Interviewer: The starting design is a nanobody against an argininosuccinate lyase C-terminal domain-containing protein from Pentapetalae.

The target sequence is: MGDHNSSQASYIHLVHHLIEECIVLNMGKEECMDALFKHANIKPIITSTVWKELEKENKEFFEAYERRREEIATEKETARIIQDLLSRTTI

The nanobody, numbered sequentially rather than by an antibody scheme, is: QVQLVESGGGLVRTGGSLRLSCAASGSTSNIFFFKWYRQAPGLQREWIATILSSGFPAYASSVEGRFTGSRENEETVYLYLNNLEPEDTAVYYCEVRIISEGERYWGQGTQVTVSS

Structure prediction before any mutation:
């Protein structure tokens, strides 16, 4: 009961770990906030704060990560457009 | 407190390969990111790669496709340097940060020299 700082540190480490899992799943900050709130009952402000600190300390990683996420989103949109065009073509 | 040791550097010819390693010891339970940097003579330190605790990597565009980072375990990461060029000549450093403390830890570096 009396070790408030140790409990907070453990909680922050949990949030860090869960954010890493979101990153592996190719999630951005907002997606991660929503997922951790929905599935782990973590307040979005907590997730946002930890994410921002990670960005501040790892700018290069997050810049590369976001570039890759943008590339994937573009690939998915292109595939969706092509599939939609194909579905409109009756043979 | 964390201590880092880089190793695996050496002299290779253009087109050659090396495997660098970074081994952490001490209070390593809270290591979040392993980072690789390099510093050529007279230049500023350049970020090369970051490897998450999960092993998920990101690379600088200057080395993407040639360098591969991997994680052996929670305390050891590798950087595979392939298709080396003279411009890759530098001292390569490993850095970690401890999440709860915000402290940065650096190794001594390992020299990579690529001859033409």
């Amino acid at each position: 009961m009396g070790d408030h700082n140790s409990s907070q540190a453990s909680y922050i480490h949990l949030v860090h770990h869960l954010i890493e899992e979101c990153i592996v799943l190719n999630m951005g900050k907002e997606e991660c906030m929503d997922a951790l709130f929905k599935h782990a009952n973590i307040k979005p402000i907590i997730t946002s704060t930890v994410w921002k600190e990670l960005e501040k300390e790892n700018k290069e990683f997050f810049e590369a990560y976001e570039r890759r996420r943008e590339e994937i989103a573009t690939e998915k949109e292109t595939a969706r457009i092509i599939q939609d065009l194909l579905s409109r073509t009756t043979i | 407190q964390v201590q880092l040791v880089e190793s695996g550097g050496g002299l290779v010819r253009t087109g050659g390969s090396l495997r660098l390693s970074c081994a952490a010891s001490g209070s390593t339970s809270n290591i979040f990111f392993f980072k690789w940097y390099r510093q050529a003579p007279g230049l500023q330190r350049e970020w090369i790669a970051t490897i998450l605790s999960s092993g998920f990597p990101a690379y600088a565009s200057s080395v993407e496709g040639r360098f591969t980072g991997s994680r052996e375990n929670e305390e050891t990461v590798y950087l595979y340097l392939n298709n080396l060029e003279p411009e890759d000549t530098a001292v390569y450093y490993c850095e970690v940060r401890i999440i709860s403390e915000g402290e940065r830890y650096w190794g001594q570096g390992t020299q990579v020299t690529v001859s033409s």

How does it sit?

Designer: Every structure and binding effect here is a computed prediction, not a measurement. The nanobody lies across a mostly helical surface. Its Phe33, Thr50, Leu52, Phe56 and Ala58 surround the target's Phe61, while its Phe32 and Ile99 rest against the target's His16. Among the polar contacts, binder Asn30 hydrogen-bonds to target His13, Ser53 to Glu20, and Lys35 to Asn58 and the Glu57 backbone. Binder Arg97 forms a salt bridge with Glu57.

Interviewer: What happens in the first round, with S53R/R97Q/S100G?

Designer: It scores above the start and becomes the working design. In CDR2, Arg53 reaches the target's His17 and keeps a backbone hydrogen bond to Glu20. In CDR3, Gln97 trades the salt bridge for a hydrogen bond to target Asn58, and Gly100 grazes His13, although binder Asn30 loses its bond there. The new polar pairings may suit this surface better, but no single swap can take the credit.

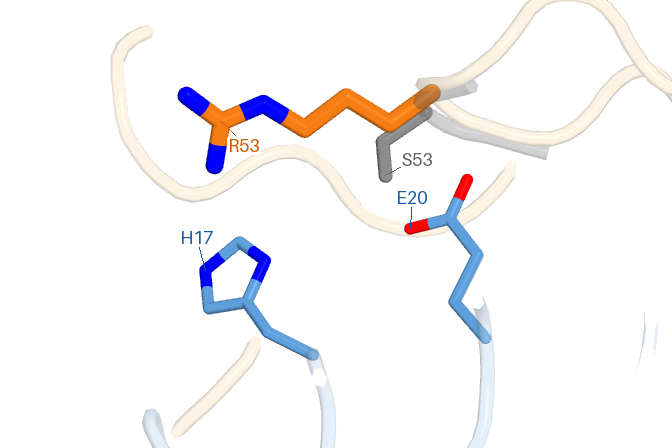
S53R beside target His17 and Glu20, with the old side chain gray, the new one orange and target residues blue. In every panel, a dashed line is a polar contact in that particular model; the text follows the consensus of the predictions, so the two can differ.

Interviewer: And F56L/R104D?

Designer: That ranks far worse, and the nanobody cannot be placed reliably. Phe56 had covered the target's Ile23, Val24, Phe61 and Tyr65, and Arg104 had a salt bridge with its Glu57. Leucine offers less surface and aspartate could repel the glutamate, so either may contribute.

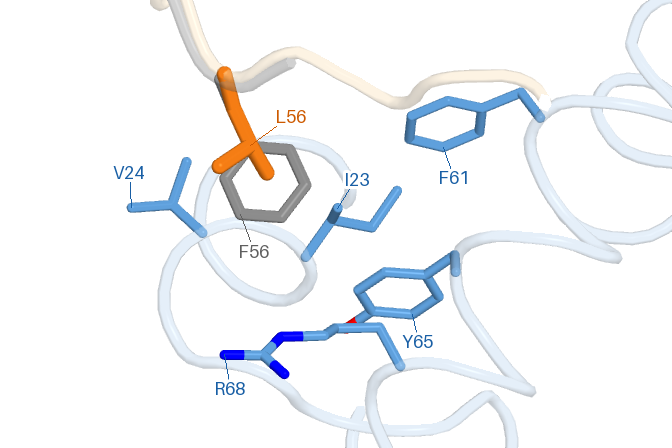
F56L with target Ile23, Val24, Phe61, Tyr65 and Arg68.

Interviewer: What about Y59R in CDR2?

Designer: The modelled interface deteriorates. Tyr59 only brushes the target's Ala64 and Arg67, and arginine finds no lasting partner. Binder Phe56 also slips off target Val24, so the effect may be indirect.

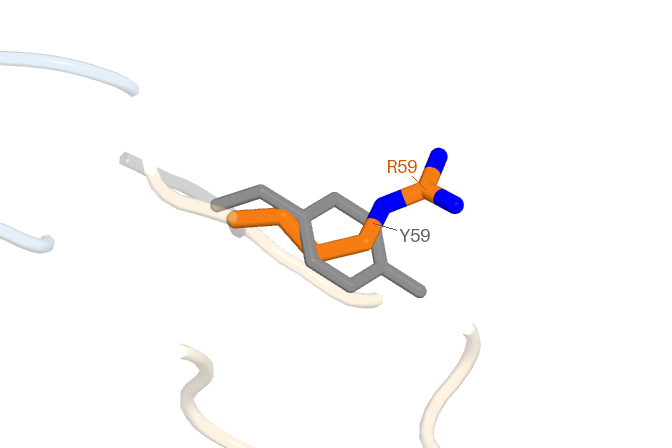
Y59R, with no target residue near enough to be drawn.

Interviewer: How does T50A/Y59H compare?

Designer: It ranks about level, so the working design stays. Ala50 touches the target's Phe61 as threonine did, suggesting that the hydroxyl is dispensable. His59 remains on the fringe, just reaching target Ala64.

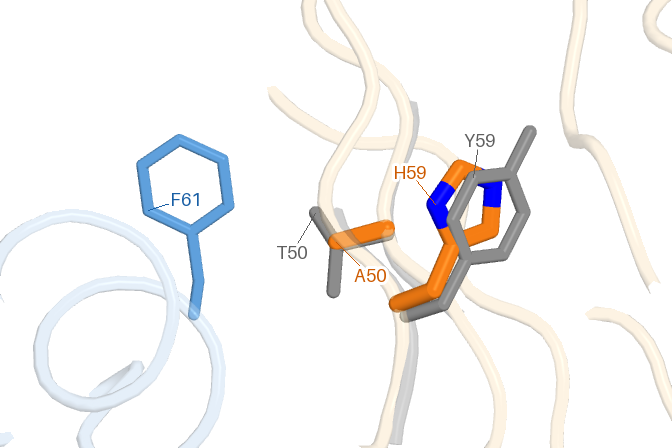
T50A/Y59H with target Phe61.

Interviewer: What does F33K/L52Y do?

Designer: It underperforms badly in silico, with no dependable binding position. Phe33 had rested against the target's Asn58 and Phe61, and Leu52 against its Glu20 and Phe61. A charge in that largely nonpolar pocket could be costly, as could a bulky ring beside it.

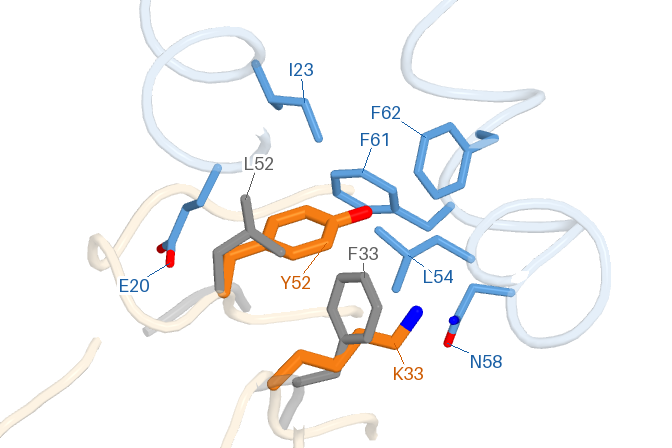
F33K/L52Y laid onto the earlier design's pose, with target Glu20, Ile23, Leu54, Asn58, Phe61 and Phe62.

Interviewer: And F32W/I99V?

Designer: The pair is predicted to be harmless, but brings no gain and is not kept. Trp32 in CDR1 retains the target's His16 and Leu54 while losing Glu20. Val99 meets His13 and His16 just as isoleucine did. This patch seems to accept hydrophobic side chains of different sizes.

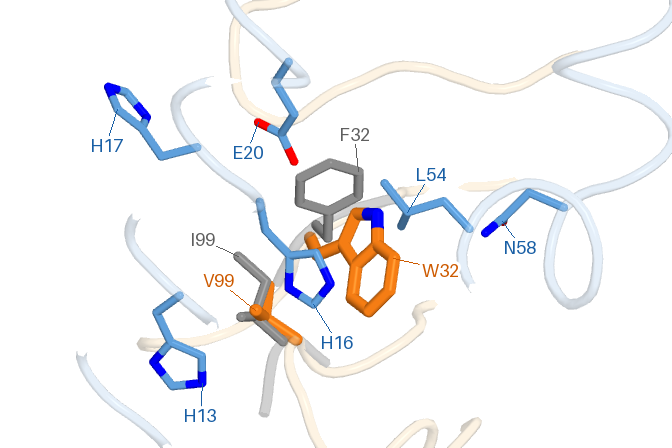
F32W/I99V with target His13, His16, His17, Glu20, Leu54 and Asn58.

Interviewer: R53S/Q97R restores two starting residues. How does it fare?

Designer: It scores far below the working design. Ser53 bonds to the target's Glu20 but cannot reach His17, and Arg97 regains the Glu57 salt bridge while giving up Asn58. Gly100 is still present, so the earlier gain probably depends on Arg53, Gln97 or both. A salt bridge is not automatically the better contact.

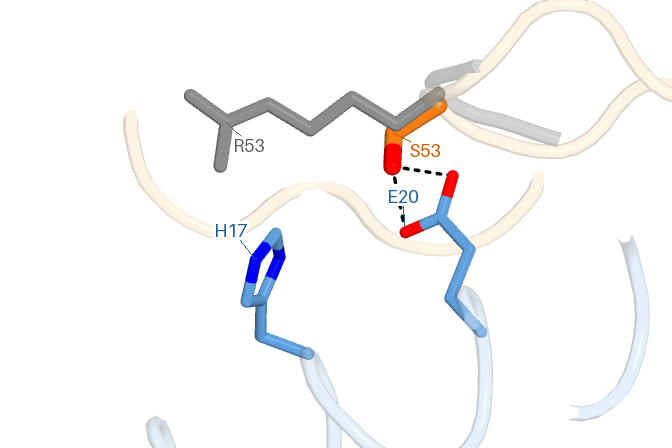
R53S with target His17 and Glu20.

Interviewer: What comes of L52H/S54P/R104S?

Designer: The modelled interface deteriorates sharply, and the placement becomes uncertain. Binder Ser54 had bonded to target Glu20 through side chain and backbone, but proline has neither a hydroxyl nor an amide hydrogen. Histidine makes the contact with target Phe61 more polar, and Ser104 cannot form the Glu57 salt bridge. Any of these could matter.

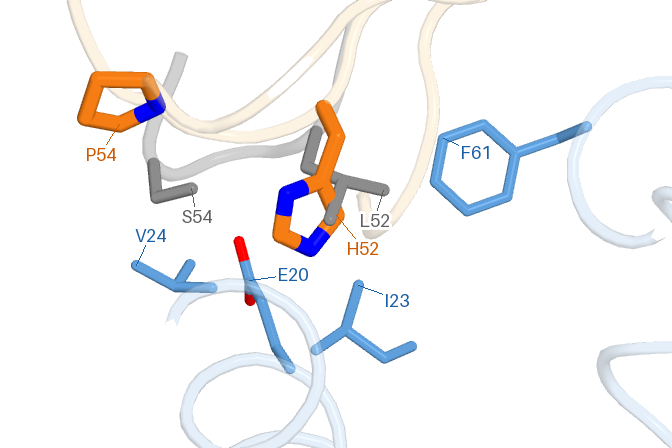
L52H/S54P with target Glu20, Ile23, Val24 and Phe61.

Interviewer: And F32L/F33D/G100P?

Designer: That ranks worse. Leu32 only skims the target residues that phenylalanine covered, and Pro100 loses the light touch on His13. Asp33 replaces a ring against target Phe61 with a negative charge near Glu20, a plausible source of repulsion. Binder Gln97 also loses its bond to target Asn58.

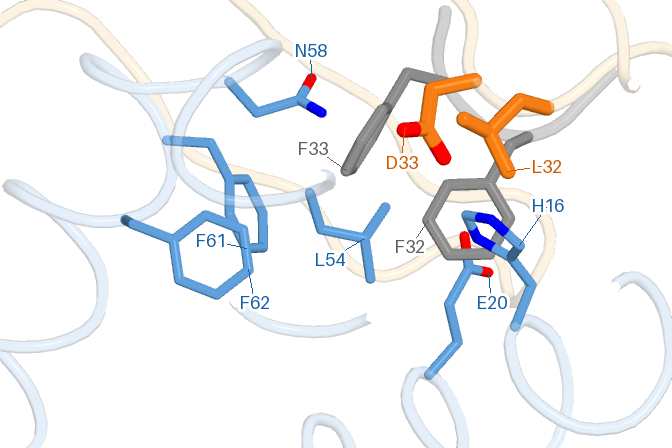
F32L/F33D with target His16, Glu20, Leu54, Asn58, Phe61 and Phe62.

Interviewer: What about R104K in CDR3?

Designer: The ranking is essentially unchanged, and arginine stays. Lysine reproduces both the salt bridge to target Glu57 and the hydrogen bond to its backbone, so either long, positive side chain appears to serve.

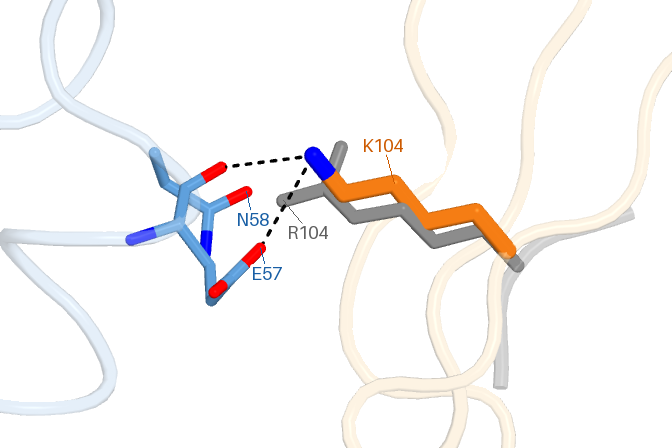
R104K with target Glu57 and Asn58.

Interviewer: How does F33L/R53Y/F56W do?

Designer: It is predicted to be very harmful, and no convincing complex emerges. The swaps shrink one side chain beside the target's Phe61, enlarge another, and remove the arginine that reached its His17. Without a trustworthy structure, their effects cannot be separated.

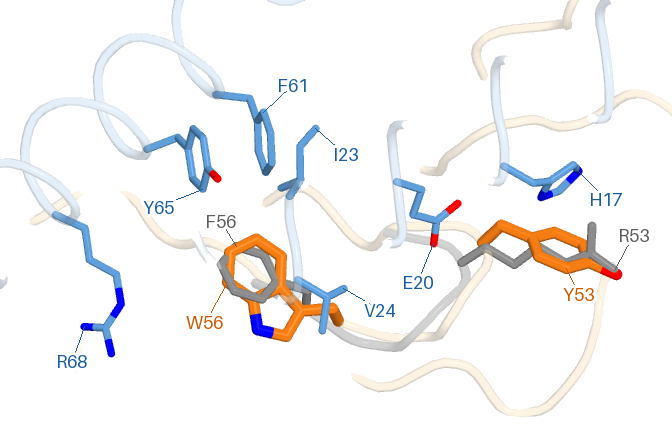
R53Y/F56W with target His17, Glu20, Ile23, Val24, Phe61, Tyr65 and Arg68.

Interviewer: And A58T in CDR2?

Designer: It scores below the working design. Threonine lies against the target's Phe61 as alanine did, and binder Asn30 even regains its hydrogen bond to His13. The contacts don't explain the drop.

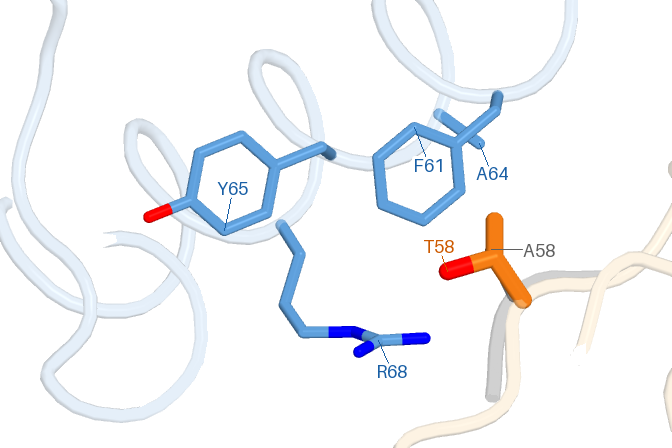
A58T with target Phe61, Ala64, Tyr65 and Arg68.

Interviewer: What does F56K do?

Designer: It underperforms in silico. Lysine hydrogen-bonds to the target's Asn26 and Ile23 backbone, but gives up the ring's cover of Ile23, Val24, Phe61 and Tyr65. Exposed hydrogen bonds compete with water and probably don't repay that lost packing.

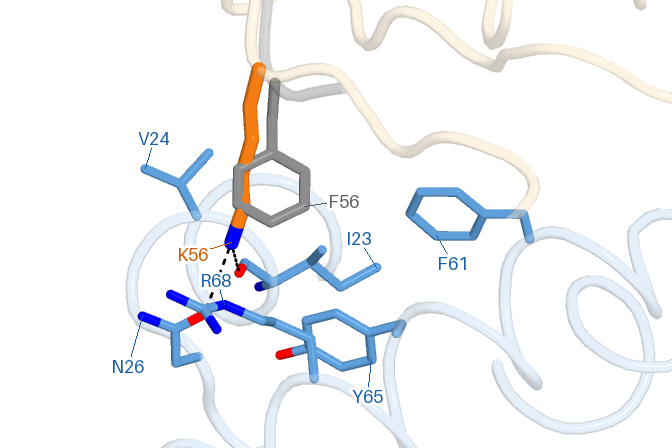
F56K with target Ile23, Val24, Asn26, Phe61, Tyr65 and Arg68.

Interviewer: And F33W/A58T?

Designer: The modelled interface improves, and this becomes the working design. Trp33 keeps the target's Asn58 and Phe61, adds Ile23 and Phe62, and hydrogen-bonds to Glu20, as an indole can and a phenyl ring cannot. Thr58 still touches target Phe61, and binder Asn30 bonds to His13. Since A58T alone ranks worse, tryptophan is the likely driver, though it is never tried by itself. Meanwhile, binder Phe56 withdraws from the target's Ile23, Phe61 and Tyr65.

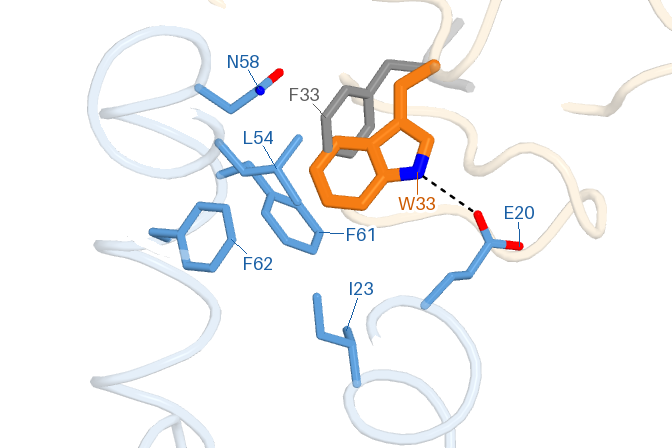
F33W with target Glu20, Ile23, Leu54, Asn58, Phe61 and Phe62.

Interviewer: What about F32L on its own?

Designer: It scores about the same and is not adopted. Leucine keeps the target's His16 but lets go of Glu20 and Leu54. Binder Trp33 picks up Leu54, which may compensate.

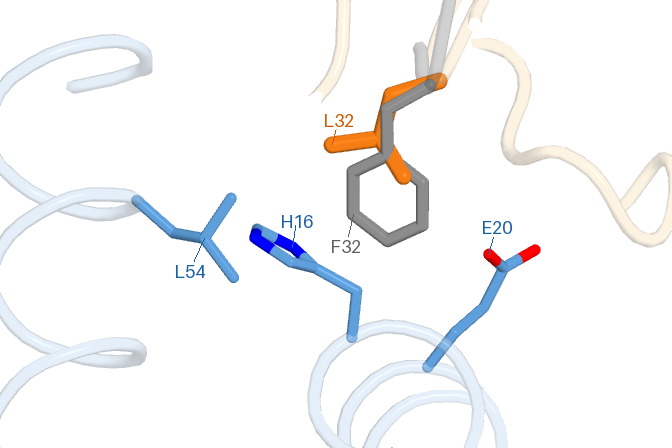
F32L with target His16, Glu20 and Leu54.

Interviewer: How does R53S/Q97L compare?

Designer: It ranks far worse, without a credible docked arrangement. Arg53 had been bonding to the target's Glu20 through its backbone, which serine could also do. Gln97 had lain against target Glu57 and bonded to Asn58, a bond leucine cannot make. That makes Leu97 a suspect, though both swaps may count.

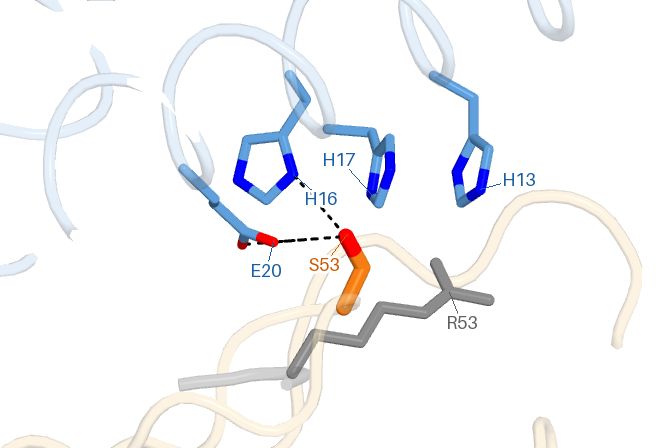
R53S with target His13, His16, His17 and Glu20.

Interviewer: And T58V/Q97L?

Designer: This pair scores far below the working design. Val58, similar in shape to threonine, keeps the contact with target Phe61, whereas Leu97 has no persistent partner. Leu97 is common to this round and the previous one, which points to the lost glutamine without isolating it.

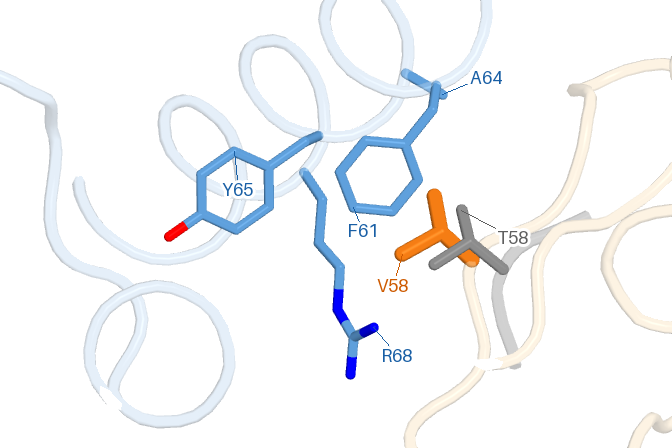
T58V with target Phe61, Ala64, Tyr65 and Arg68.

Interviewer: What does F56K do in the current background?

Designer: It outperforms the working design in silico and takes its place. Phe56 no longer has a stable contact here, so there is little packing to lose, and lysine just grazes the target's Ile23 and Val24. A charged side chain may suit a now exposed position, although such faint contacts don't explain the gain. The same swap ranks worse when the ring is engaged, so its value depends on the surrounding residues.

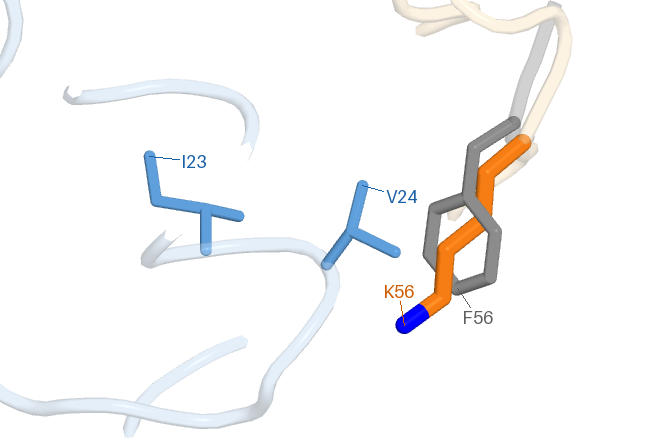
F56K with target Ile23 and Val24.

Interviewer: Which design comes out best overall?

Designer: That one, carrying F33W/S53R/F56K/A58T/R97Q/S100G. It ranks far better than the start, and its interface is predicted with confidence.

Its sequence is: QVQLVESGGGLVRTGGSLRLSCAASGSTSNIFWFKWYRQAPGLQREWIATILRSGKPTYASSVEGRFTGSRENEETVYLYLNNLEPEDTAVYYCEVQIIGEGERYWGQGTQVTVSS

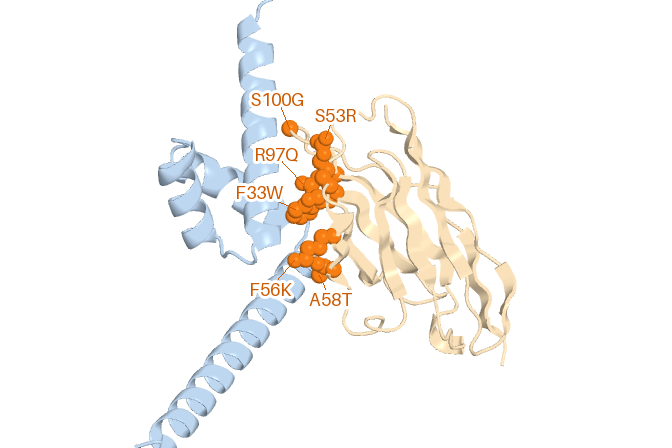
The final complex, with the target pale blue, the binder pale orange and side chains that differ from the start as orange spheres.

Interviewer: So what does this target want from a binder?

Designer: The predictions favor nonpolar cover for the target's Phe61, with well-placed polar partners around it. Tryptophan at binder position 33 supplies both, filling the space by target Ile23, Phe61 and Phe62 while bonding to Glu20. Binder Trp47, Leu52 and small residues at 50 and 58 complete the cover. Hydrophobic side chains at 32 and 99 suit the target's His16 patch, with latitude in size.

On the polar side, they favor keeping binder Arg53 and Gln97 together, Ser54 for target Glu20, Lys35 and Gln97 for target Asn58, and arginine or lysine at 104 for target Glu57. Binder position 56 prefers phenylalanine to lysine while the ring is engaged, and lysine once it is not.

They argue against Arg59 and, less surely because these come in combinations, against a charge at 33, bulky or polar rings at 52, proline at 54, leucine at 97 and losing the positive charge at 104.